# Side-chain swaps in a minibinder against a probable molybdenum cofactor guanylyltransferase

The target was a probable molybdenum cofactor guanylyltransferase from Paenibacillus.

Target sequence: MPSSLKYTGIILAGGQSSRMGQNKALLPIDDHTIIERVAKALKPTVSSLWIAGNHNADYSFLKLSEVPDIFPGQGPLSGLHTALSQISSEWYAVSACDLPFASTVLMQYLIEQTRIEGIQAVIPMQHGRIHPLYAVYHYSVLPSLQTALAHNQLRVRDWLDQQQVKYVEIESLYDPNVKEVSSFQSISEYSLYNMNDPQSYEHVLHLLEQYPSLV

Starting binder sequence: MTEEQKEIIEGFLKMSKEYQKRIIEALIRYGKRAKNEEQLFYIFQLYYEGYAYGYYGSDYYDYSYYYYYYYY

Here is the predicted structure of the unmutated complex.
């Protein structure tokens, strides 16, 4: 496993939708909030862990360093820019704050792929969809990210086409018949599941009731 | 109470009695998970926004801000 000393963890709490997203990250799902589970998932994979773009939420209970939302914008590219522009690191292990089943092992796997020479990002895919906010980025993506935002180029895939990206199809990394979704030490079909609305909140609660944490 | 919280409560008071009832039922069902008044308000806000903005009932990923920019 690569040394965690080269990797800085970032929990993205910012952007225009952050007021709604920040409150959702503080919803109770078991003995933890969603953002607590994200922090616990990432912490063993990185040398330091930060919250980027917090607007009004009180995350002091996490005891993490924060950087402010200084360029509130639109969408995931703006949030990523907020983090990468304010925190100096070679590699960034990035997570949105709305992933209740974030997996330590999945992030470790993504970090391991940075050994591929010349790549600038490692981005998981599931069912043909990319998840650029549970991903690893090299600092060298920042100039093109700045250019994309300056030109209102908001489509993540268009920007990623300019980068040297390793895509990881996570279906090959889990057994769809195993439903241990709350474990940080496994990858599941829910490792990239976002909690954004009442139905997904109820689904998360149902899964945790059926498959309580084993770790 | 923040100005955002006041706006949310005022919006709730203007909703149909049916939507108000469903939100109250969600609080009864899930509110006991809250460790404090702020978390209870976050549960309330989740369900209020679900009915106010039409997010409730999606079987799919929430295509809100991030997926809108990703696919659109």
């Amino acid at each position: 496993m690569p040394s965690s000393l080269k990797y800085t963890g970032i929990i993205l709490a910012g952007g225009q939708s952050s007021r709604m997203g920040q409150n959702k990250a503080l919803l109770p799902i078991d003995d933890h909030t969603i953002i607590e589970r994200v922090a616990k998932a990432l912490k063993p994979t990185v040398s330091s862990l930060w919250i980027a773009g917090n607007h009004n939420a009180d995350y002091s209970f996490l005891k993490l360093s924060e950087v402010p939302d200084i360029f509130p914008g639109q969408g995931p590219l703006s949030g990523l820019h907020t983090a990468l522009s304010q925190i100096s690191s070679e590699w960034y292990a990035v997570s949105a704050c709305d992933l209740p089943f974030a997996s330590t092992v999945l992030m470790q796997y993504l970090i391991e792929q940075t050994r591929i020479e010349g790549i600038q990002a490692v981005i998981p895919m599931q069912h043909g969809r990319i998840h650029p906010l549970y991903a690893v980025y090299h600092y060298s993506v920042l100039p093109s990210l700045q250019t994309a935002l300056a030109h209102n180029q908001l489509r993540v895939r268009d920007w990623l086409d300019q980068q040297q990206v390793k895509y990881v199809e996570i279906e090959s990394l889990y057994d769809p018949n195993v439903k241990e979704v709350s474990s940080f030490q496994s990858i599941s079909e829910y490792s990239l599941y976002n909690m954004n609305d009442p139905q997904s909140y109820e689904h998360v609660l149902h899964l945790l009731e059926q498959y309580p944490s084993l770790v | 109470m923040t100005e955002e919280q006041k706006e949310i409560i005022e919006g709730f008071l203007k909703m149909s009695k049916e939507y108000q009832k469903r939100i109250i039922e969600a609080l009864i069902r899930y509110g006991k998970r809250a460790k404090n008044e702020e978390q209870l308000f976050y549960i309330f806000q989740l369900y209020y926004e679900g009915y106010a903005y039409g997010y409730y009932g999606s079987d799919y990923y929430d295509y809100s801000y991030y997926y809108y920019y990703y696919y659109y």

All structures and binding outcomes described here were predicted by computation, and none was measured.

## Trial 1: Glu4Tyr/Tyr69Asp/Tyr72Ile

Three loosely engaged binder residues were swapped. Glu4 in helix 1 grazed target Arg19, Tyr69 in helix 4 grazed target Leu154 and Arg155, and the terminal Tyr72 just reached that same Arg155. When binding was modelled, the set helped, and it became the template, the design on which further swaps were made.

The binder shifted its pose. Tyr4 rested against target Arg19, and Asp69 made a backbone hydrogen bond to target Arg155. Ile72 settled among target Ile130, Pro132 and Val156 and formed a backbone-to-backbone hydrogen bond with Arg157, while binder Tyr68 engaged target Arg129 and the Ile130 backbone. A branched aliphatic side chain plausibly suited this nonpolar patch, although the trial did not separate the three swaps.

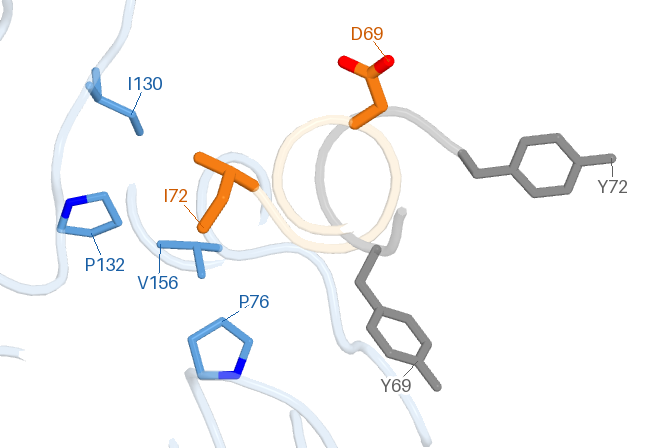
Tyr72Ile and Tyr69Asp, with the old binder laid onto the new pose, showing old side chains in gray, new ones in orange, and target Pro76, Ile130, Pro132 and Val156 in blue. In every panel, a dashed line is a polar contact in that particular model; the text follows the consensus of the predictions, so the two can differ.

## Trial 2: Gln39Glu

Binder Gln39, in helix 3, lay against target Pro28. With glutamate there, the interface was predicted to bind worse, and the template was retained.

Glu39 still touched Pro28, so the contacts did not explain the loss. The two side chains are nearly the same shape, which suggested a cost for bringing a negative charge into this part of the interface.

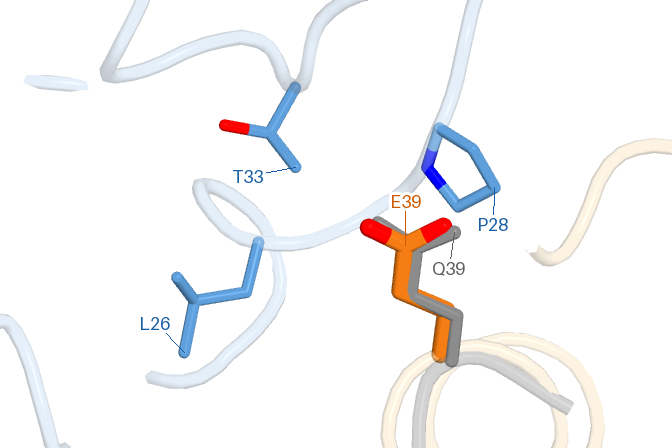
Gln39Glu beside target Leu26, Pro28 and Thr33.

## Trial 3: Tyr42Ala

Binder Tyr42, in helix 3, contacted target Asn23, Leu26 and Leu27. The alanine variant outperformed the template in the prediction and replaced it.

Ala42 reached the same three residues with only a methyl group. Nearby, binder Gln39 moved from target Pro28 to Thr33, and binder Glu38 met target Leu26, though it also approached the like-charged Asp58. The ring had apparently been unnecessary bulk, and its removal may have let the helix seat more comfortably.

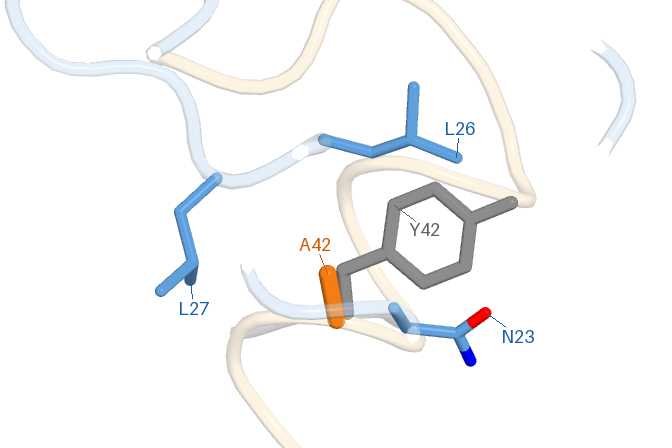
Tyr42Ala with target Asn23, Leu26 and Leu27.

## Trial 4: Tyr71Gln

In helix 4, binder Tyr71 lay across target Gln74, Gly75, Pro76 and Leu154, and its backbone hydrogen-bonded to that of Val156. The computed verdict on glutamine was detrimental, so the swap was dropped.

The pose changed, and Gln71 instead touched target Gly128 and bonded to its backbone. Binder Asp69 gained a salt bridge with target Arg155, but binder Tyr68 lost its hydrogen bonds to target Ile130 and Arg157. The broad ring had probably held helix 4 in register as a slender polar side chain could not.

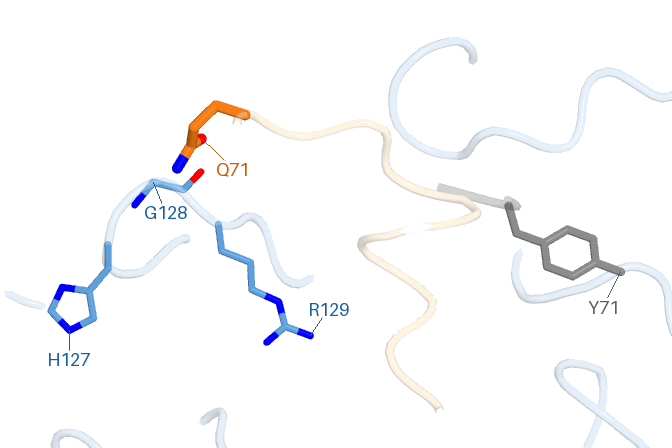
Tyr71Gln with target His127, Gly128 and Arg129, the old binder laid onto the new pose.

## Trial 5: Glu38Gln/Ala42Tyr/Ile72Tyr

Binder Glu38 touched target Leu26 near Asp58, Ala42 faced target Asn23, Leu26 and Leu27, and Ile72 occupied the patch around target Pro132. When the three swaps were examined together, predicted binding was diminished, and none was kept.

In a shifted pose, Gln38 had no stable contact, Tyr42 reached only what alanine had, and Tyr72 left the patch to brush target Leu154. Any relief of charge repulsion at position 38 was apparently outweighed by the return of two bulky rings.

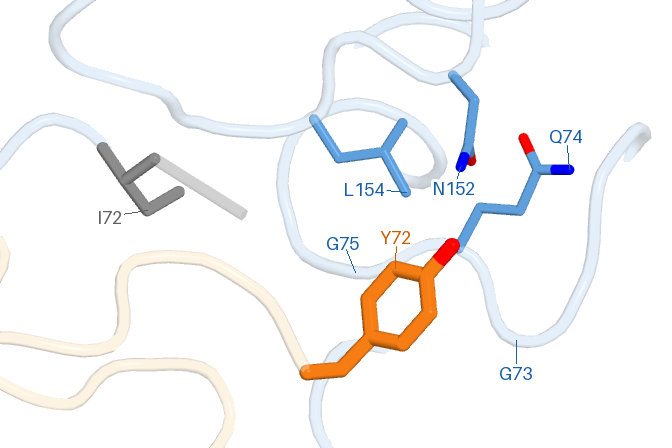
Ile72Tyr with target Gly73, Gln74, Gly75, Asn152 and Leu154, the old binder laid onto the new pose.

## Trial 6: Tyr53Asn

Binder Tyr53, in helix 3, made only glancing contact with target Met20. Asparagine neither helped nor hurt modelled binding, and the template stood.

Asn53 found no lasting partner, while binder Gln39 regained target Pro28. The ring seemed to have contributed little.

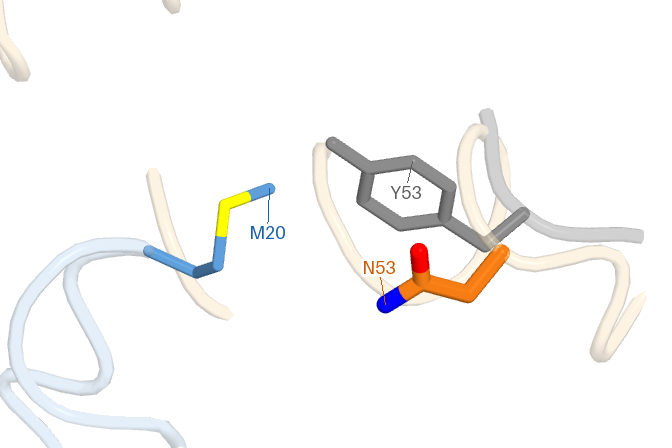
Tyr53Asn near target Met20.

## Trial 7: Glu49Asp

Binder Glu49, in helix 3, formed a salt bridge with target Lys24. The aspartate variant was predicted to bind no differently and was not adopted.

Shorter by one methylene, Asp49 lost the bridge and only skimmed target Met20. Either the ion pair was worth little, as is common near solvent, or new contacts from binder Lys35 and Gln39 to target Asp31 and Pro28 compensated.

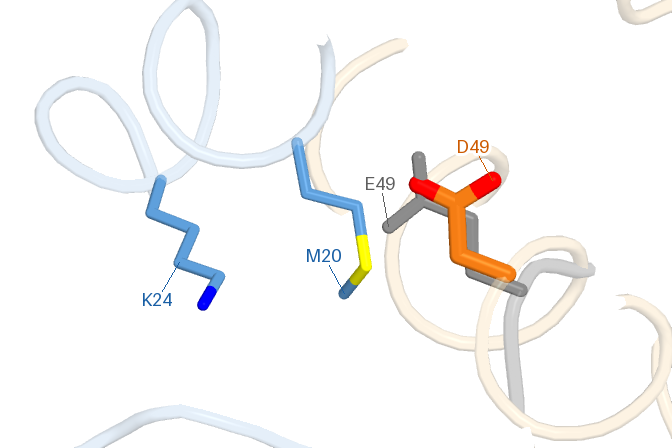
Glu49Asp with target Met20 and Lys24.

## Trial 8: Arg33Val/Ala42His/Tyr47Lys

Binder Arg33, in helix 2, lay against target Pro28 and Leu205 and paired with Glu209. In helix 3, Ala42 faced target Asn23, Leu26 and Leu27, while Tyr47 contacted target Pro198 and Tyr201 and hydrogen-bonded to Glu202. This set was computed to underperform the template by a wide margin and was discarded.

The binder could no longer be placed reliably, so no new contacts could be read. Crowding at position 42 and loss of the ring at 47 were plausible causes, but no swap could be singled out.

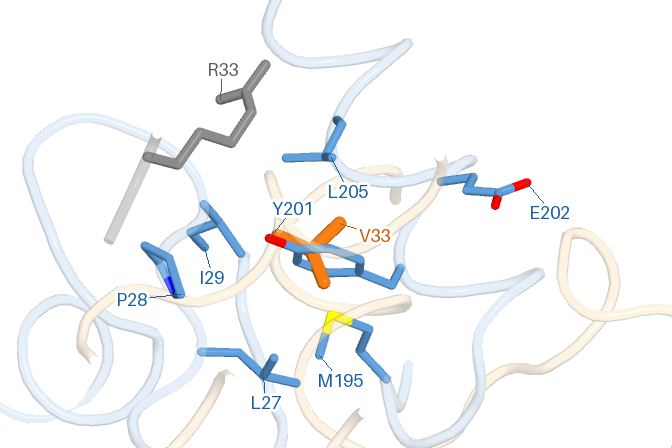
Arg33Val, with the variant laid onto the earlier pose, near target Pro28, Tyr201, Glu202 and Leu205.

## Trial 9: Ile72Tyr

Binder Ile72, which sat among target Ile130, Pro132 and Val156 and bonded to the Arg157 backbone, was now swapped alone. The prediction judged tyrosine detrimental, and isoleucine stayed.

Tyr72 held no steady contact, the pose moved, and binder Tyr68 lost its hold on target Arg129, Ile130 and Arg157. The larger ring appeared harder to seat in this template, with consequences a full helical turn away.

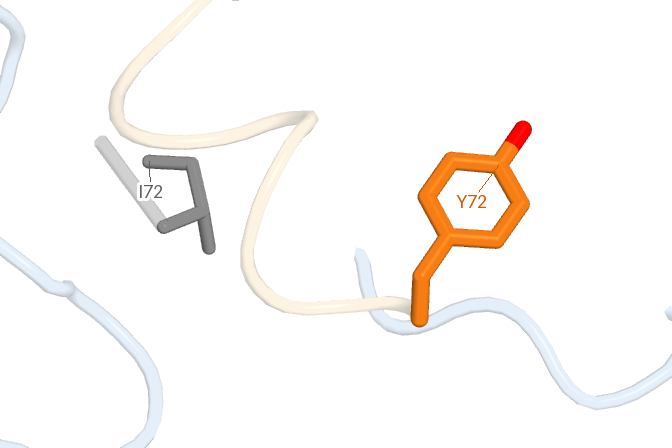
Ile72Tyr, with the old binder laid onto the new pose and no target residue near enough to draw.

## Trial 10: Leu46Lys

Binder Leu46, in helix 3, was surrounded by target Lys24, Leu27, Asp197, Pro198 and Tyr201. Expected binding was greatly diminished by lysine, and the swap was rejected.

No dependable pose emerged. Leucine had bridged two segments of the target through nonpolar contact, and burying a charged amine there would probably carry a heavy cost in lost hydration.

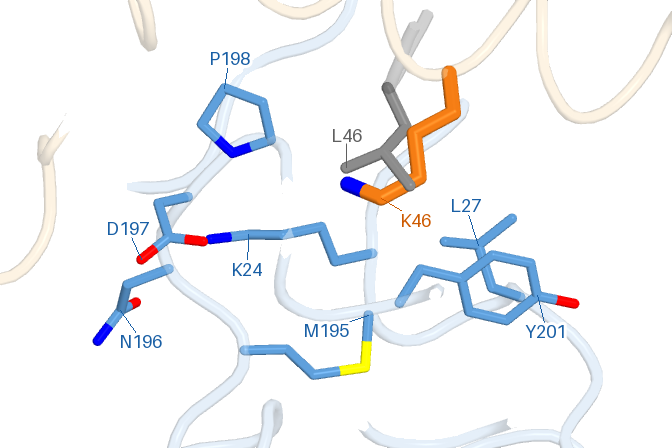
Leu46Lys among target Lys24, Leu27, Asp197, Pro198 and Tyr201.

## Trial 11: Leu46His/Asp69Tyr

The same enclosed binder leucine was swapped along with Asp69, which made a backbone hydrogen bond to target Arg155. On evaluation, the pair severely hurt predicted binding, leaving the template unchanged.

The binder's placement was again uncertain. Histidine is flat and polar, and likely a poor match for the leucine site. That reading agreed with the lysine result, although a contribution from Tyr69 could not be excluded.

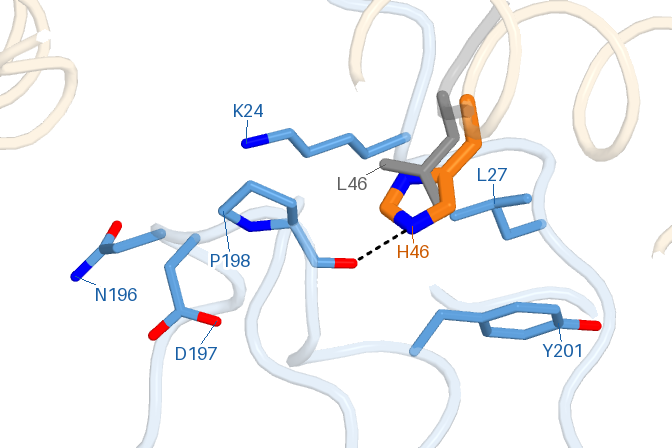
Leu46His among target Lys24, Leu27, Asn196, Asp197, Pro198 and Tyr201.

## Trial 12: Arg33Gln

Binder Arg33 combined contact with target Pro28 and Leu205 with a salt bridge to Glu209. With glutamine, the modelled interface bound about as well, and the template was kept.

Gln33 preserved both nonpolar contacts and traded the bridge for a hydrogen bond to the backbone of target Asp30. Several contacts elsewhere came and went. The positive charge thus appeared replaceable.

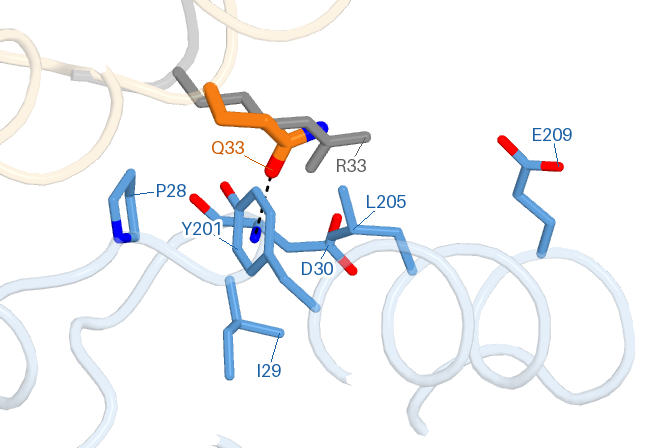
Arg33Gln with target Pro28, Asp30, Leu205 and Glu209.

## Trial 13: Tyr55Ser

Binder Tyr55, in the loop after helix 3, leaned on target Asp197. The serine variant roughly matched the template in predicted binding and was not carried forward.

Ser55 hydrogen-bonded to target Gln199, and binder Tyr56 to target Glu202, whereas binder Tyr68 lost its bond to target Arg157. These gains and losses may have cancelled.

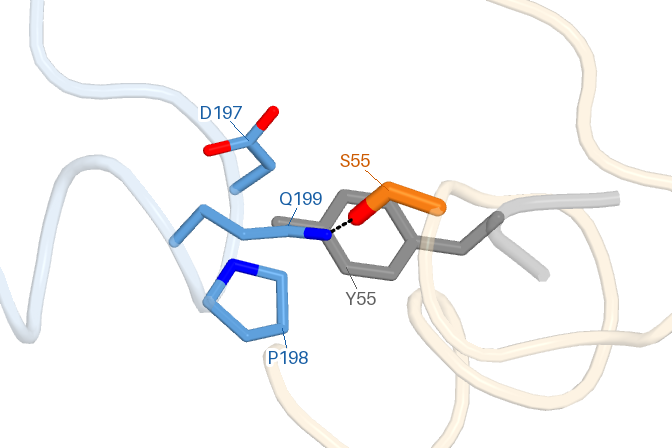
Tyr55Ser beside target Asp197, Pro198 and Gln199.

## Trial 14: Gln5Tyr/Arg33Tyr/Gln45Leu

Target Asn23 was grazed by binder Gln5 in helix 1 and hydrogen-bonded by binder Gln45 in helix 3, while Arg33 spanned target Pro28, Leu205 and Glu209. The computed effect of the three swaps was inconsequential, and the template remained.

Tyr5 had no stable partner, Tyr33 covered target Pro28, Asp30 and Leu205, and Leu45 turned to target Gln22. Neither the Asn23 hydrogen bond nor the Glu209 bridge seemed essential, though opposing effects could have been hidden within the set.

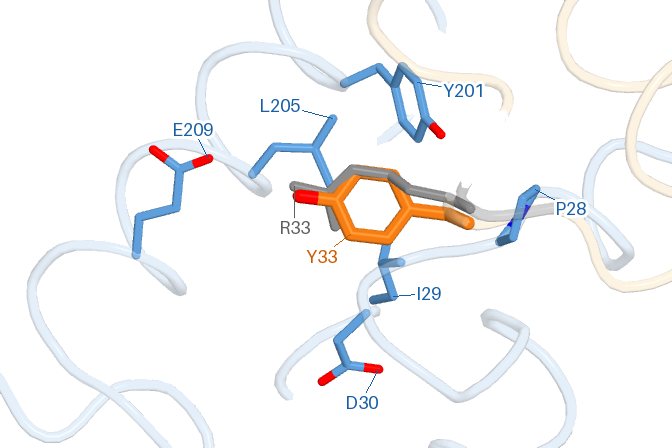
Arg33Tyr with target Pro28, Asp30, Leu205 and Glu209.

## Trial 15: Tyr4Lys/Ser64Tyr/Ile72Tyr

Binder Tyr4 rested on target Arg19, Ser64 in helix 4 just reached target Arg129 and Asn196, and Ile72 filled the patch around target Pro132. Predicted binding was essentially unaffected by the combination, which was set aside.

Lys4 only brushed target Met20, as Tyr64 did target Asn194 and Asn196. This time Tyr72 found a seat on target Pro76 and Pro132, and binder Tyr68 lost only its bond to target Arg157. The cost of tyrosine at position 72 therefore seemed to depend on context, although the contacts did not reveal how the other swaps offset it.

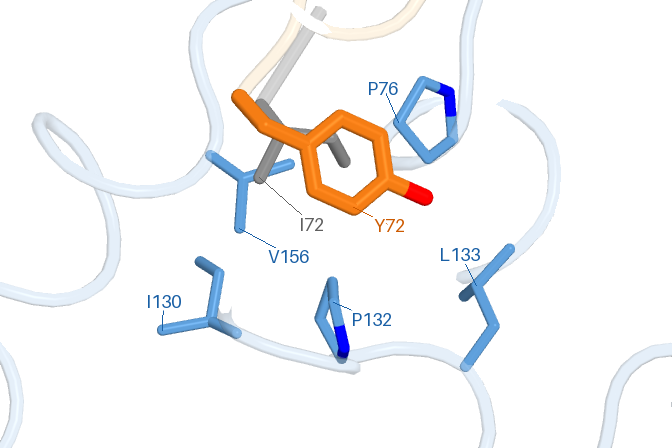
Ile72Tyr with target Pro76, Ile130, Pro132, Leu133 and Val156.

## Trial 16: Ser64Asp/Tyr70Lys

In helix 4, binder Ser64 lay at the fringe of target Arg129 and Asn196, and Tyr70 made a backbone hydrogen bond to target Arg155. When binding was computed, the pair helped, and this variant became the template.

Asp64 formed a salt bridge with target Arg129, while Lys70 kept only faint contact with Arg155. Binder Tyr56 also gained a hydrogen bond to target Glu202. The new ion pair was the likeliest explanation, but neither swap was tried alone.

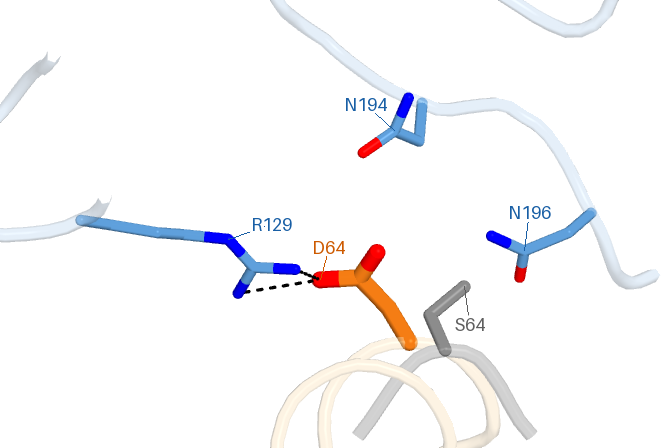
Ser64Asp with target Arg129, Asn194 and Asn196.

## Trial 17: Gln39Glu/Tyr56Ile

Binder Gln39 touched target Pro28 and Thr33. The binder's loop residue Tyr56 lay along target Pro198, Gln199 and Glu202, hydrogen-bonding to the last. The doubly swapped interface was predicted to bind worse, and neither swap was kept.

Glu39 retained its contacts but sat near the like charge of target Glu36, and Ile56 reached only target Pro198. Repulsion was consistent with the earlier glutamate result, and the loss of the tyrosine's reach and hydroxyl may have added to it.

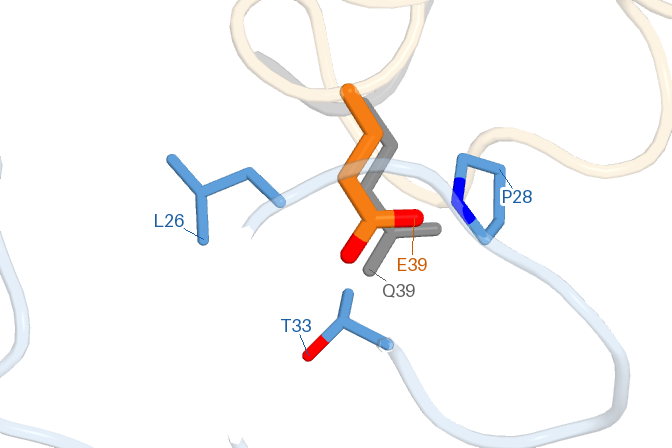
Gln39Glu near target Leu26, Pro28 and Thr33.

## The final design: Glu4Tyr/Tyr42Ala/Ser64Asp/Tyr69Asp/Tyr70Lys/Tyr72Ile

The best design combined the swaps of trials 1, 3 and 16. It was predicted to bind far better than the starting binder, with a confidently modelled interface.

Final binder sequence: MTEYQKEIIEGFLKMSKEYQKRIIEALIRYGKRAKNEEQLFAIFQLYYEGYAYGYYGSDYYDYDYYYYDKYI

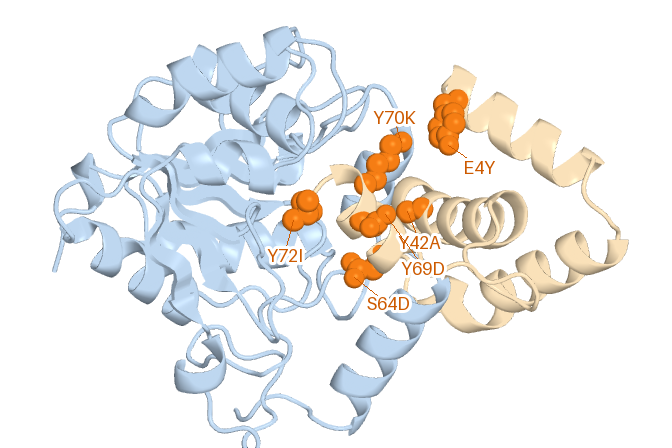
The final complex, with the target in pale blue, the binder in pale orange, and side chains that differ from the start as orange spheres.

The predictions favored a binder anchored in two regions. On helix 3, they favored nonpolar Leu46 between target Leu27, Pro198 and Tyr201, a small residue at 42, and neutral glutamine at 39. Binder Tyr47 and Tyr56 added ring contacts with target Pro198 and hydrogen bonds to Glu202, although neither was changed alone. At the binder's C-terminus, the predictions favored aromatic Tyr71 against target Gln74 to Pro76 and aliphatic Ile72 against target Ile130, Pro132 and Val156, with binder Tyr68 hydrogen-bonded alongside. An aspartate at 64, facing target Arg129, was favored in company with Lys70.

Binder positions 33, 49, 53 and 55 each tolerated a single swap, even where it removed a salt bridge. The changes to avoid, by these predictions, were a charged or polar residue at 46, a negative charge at 39, bulk at 42, loss of the ring at 71 and, in most settings tried, tyrosine at 72.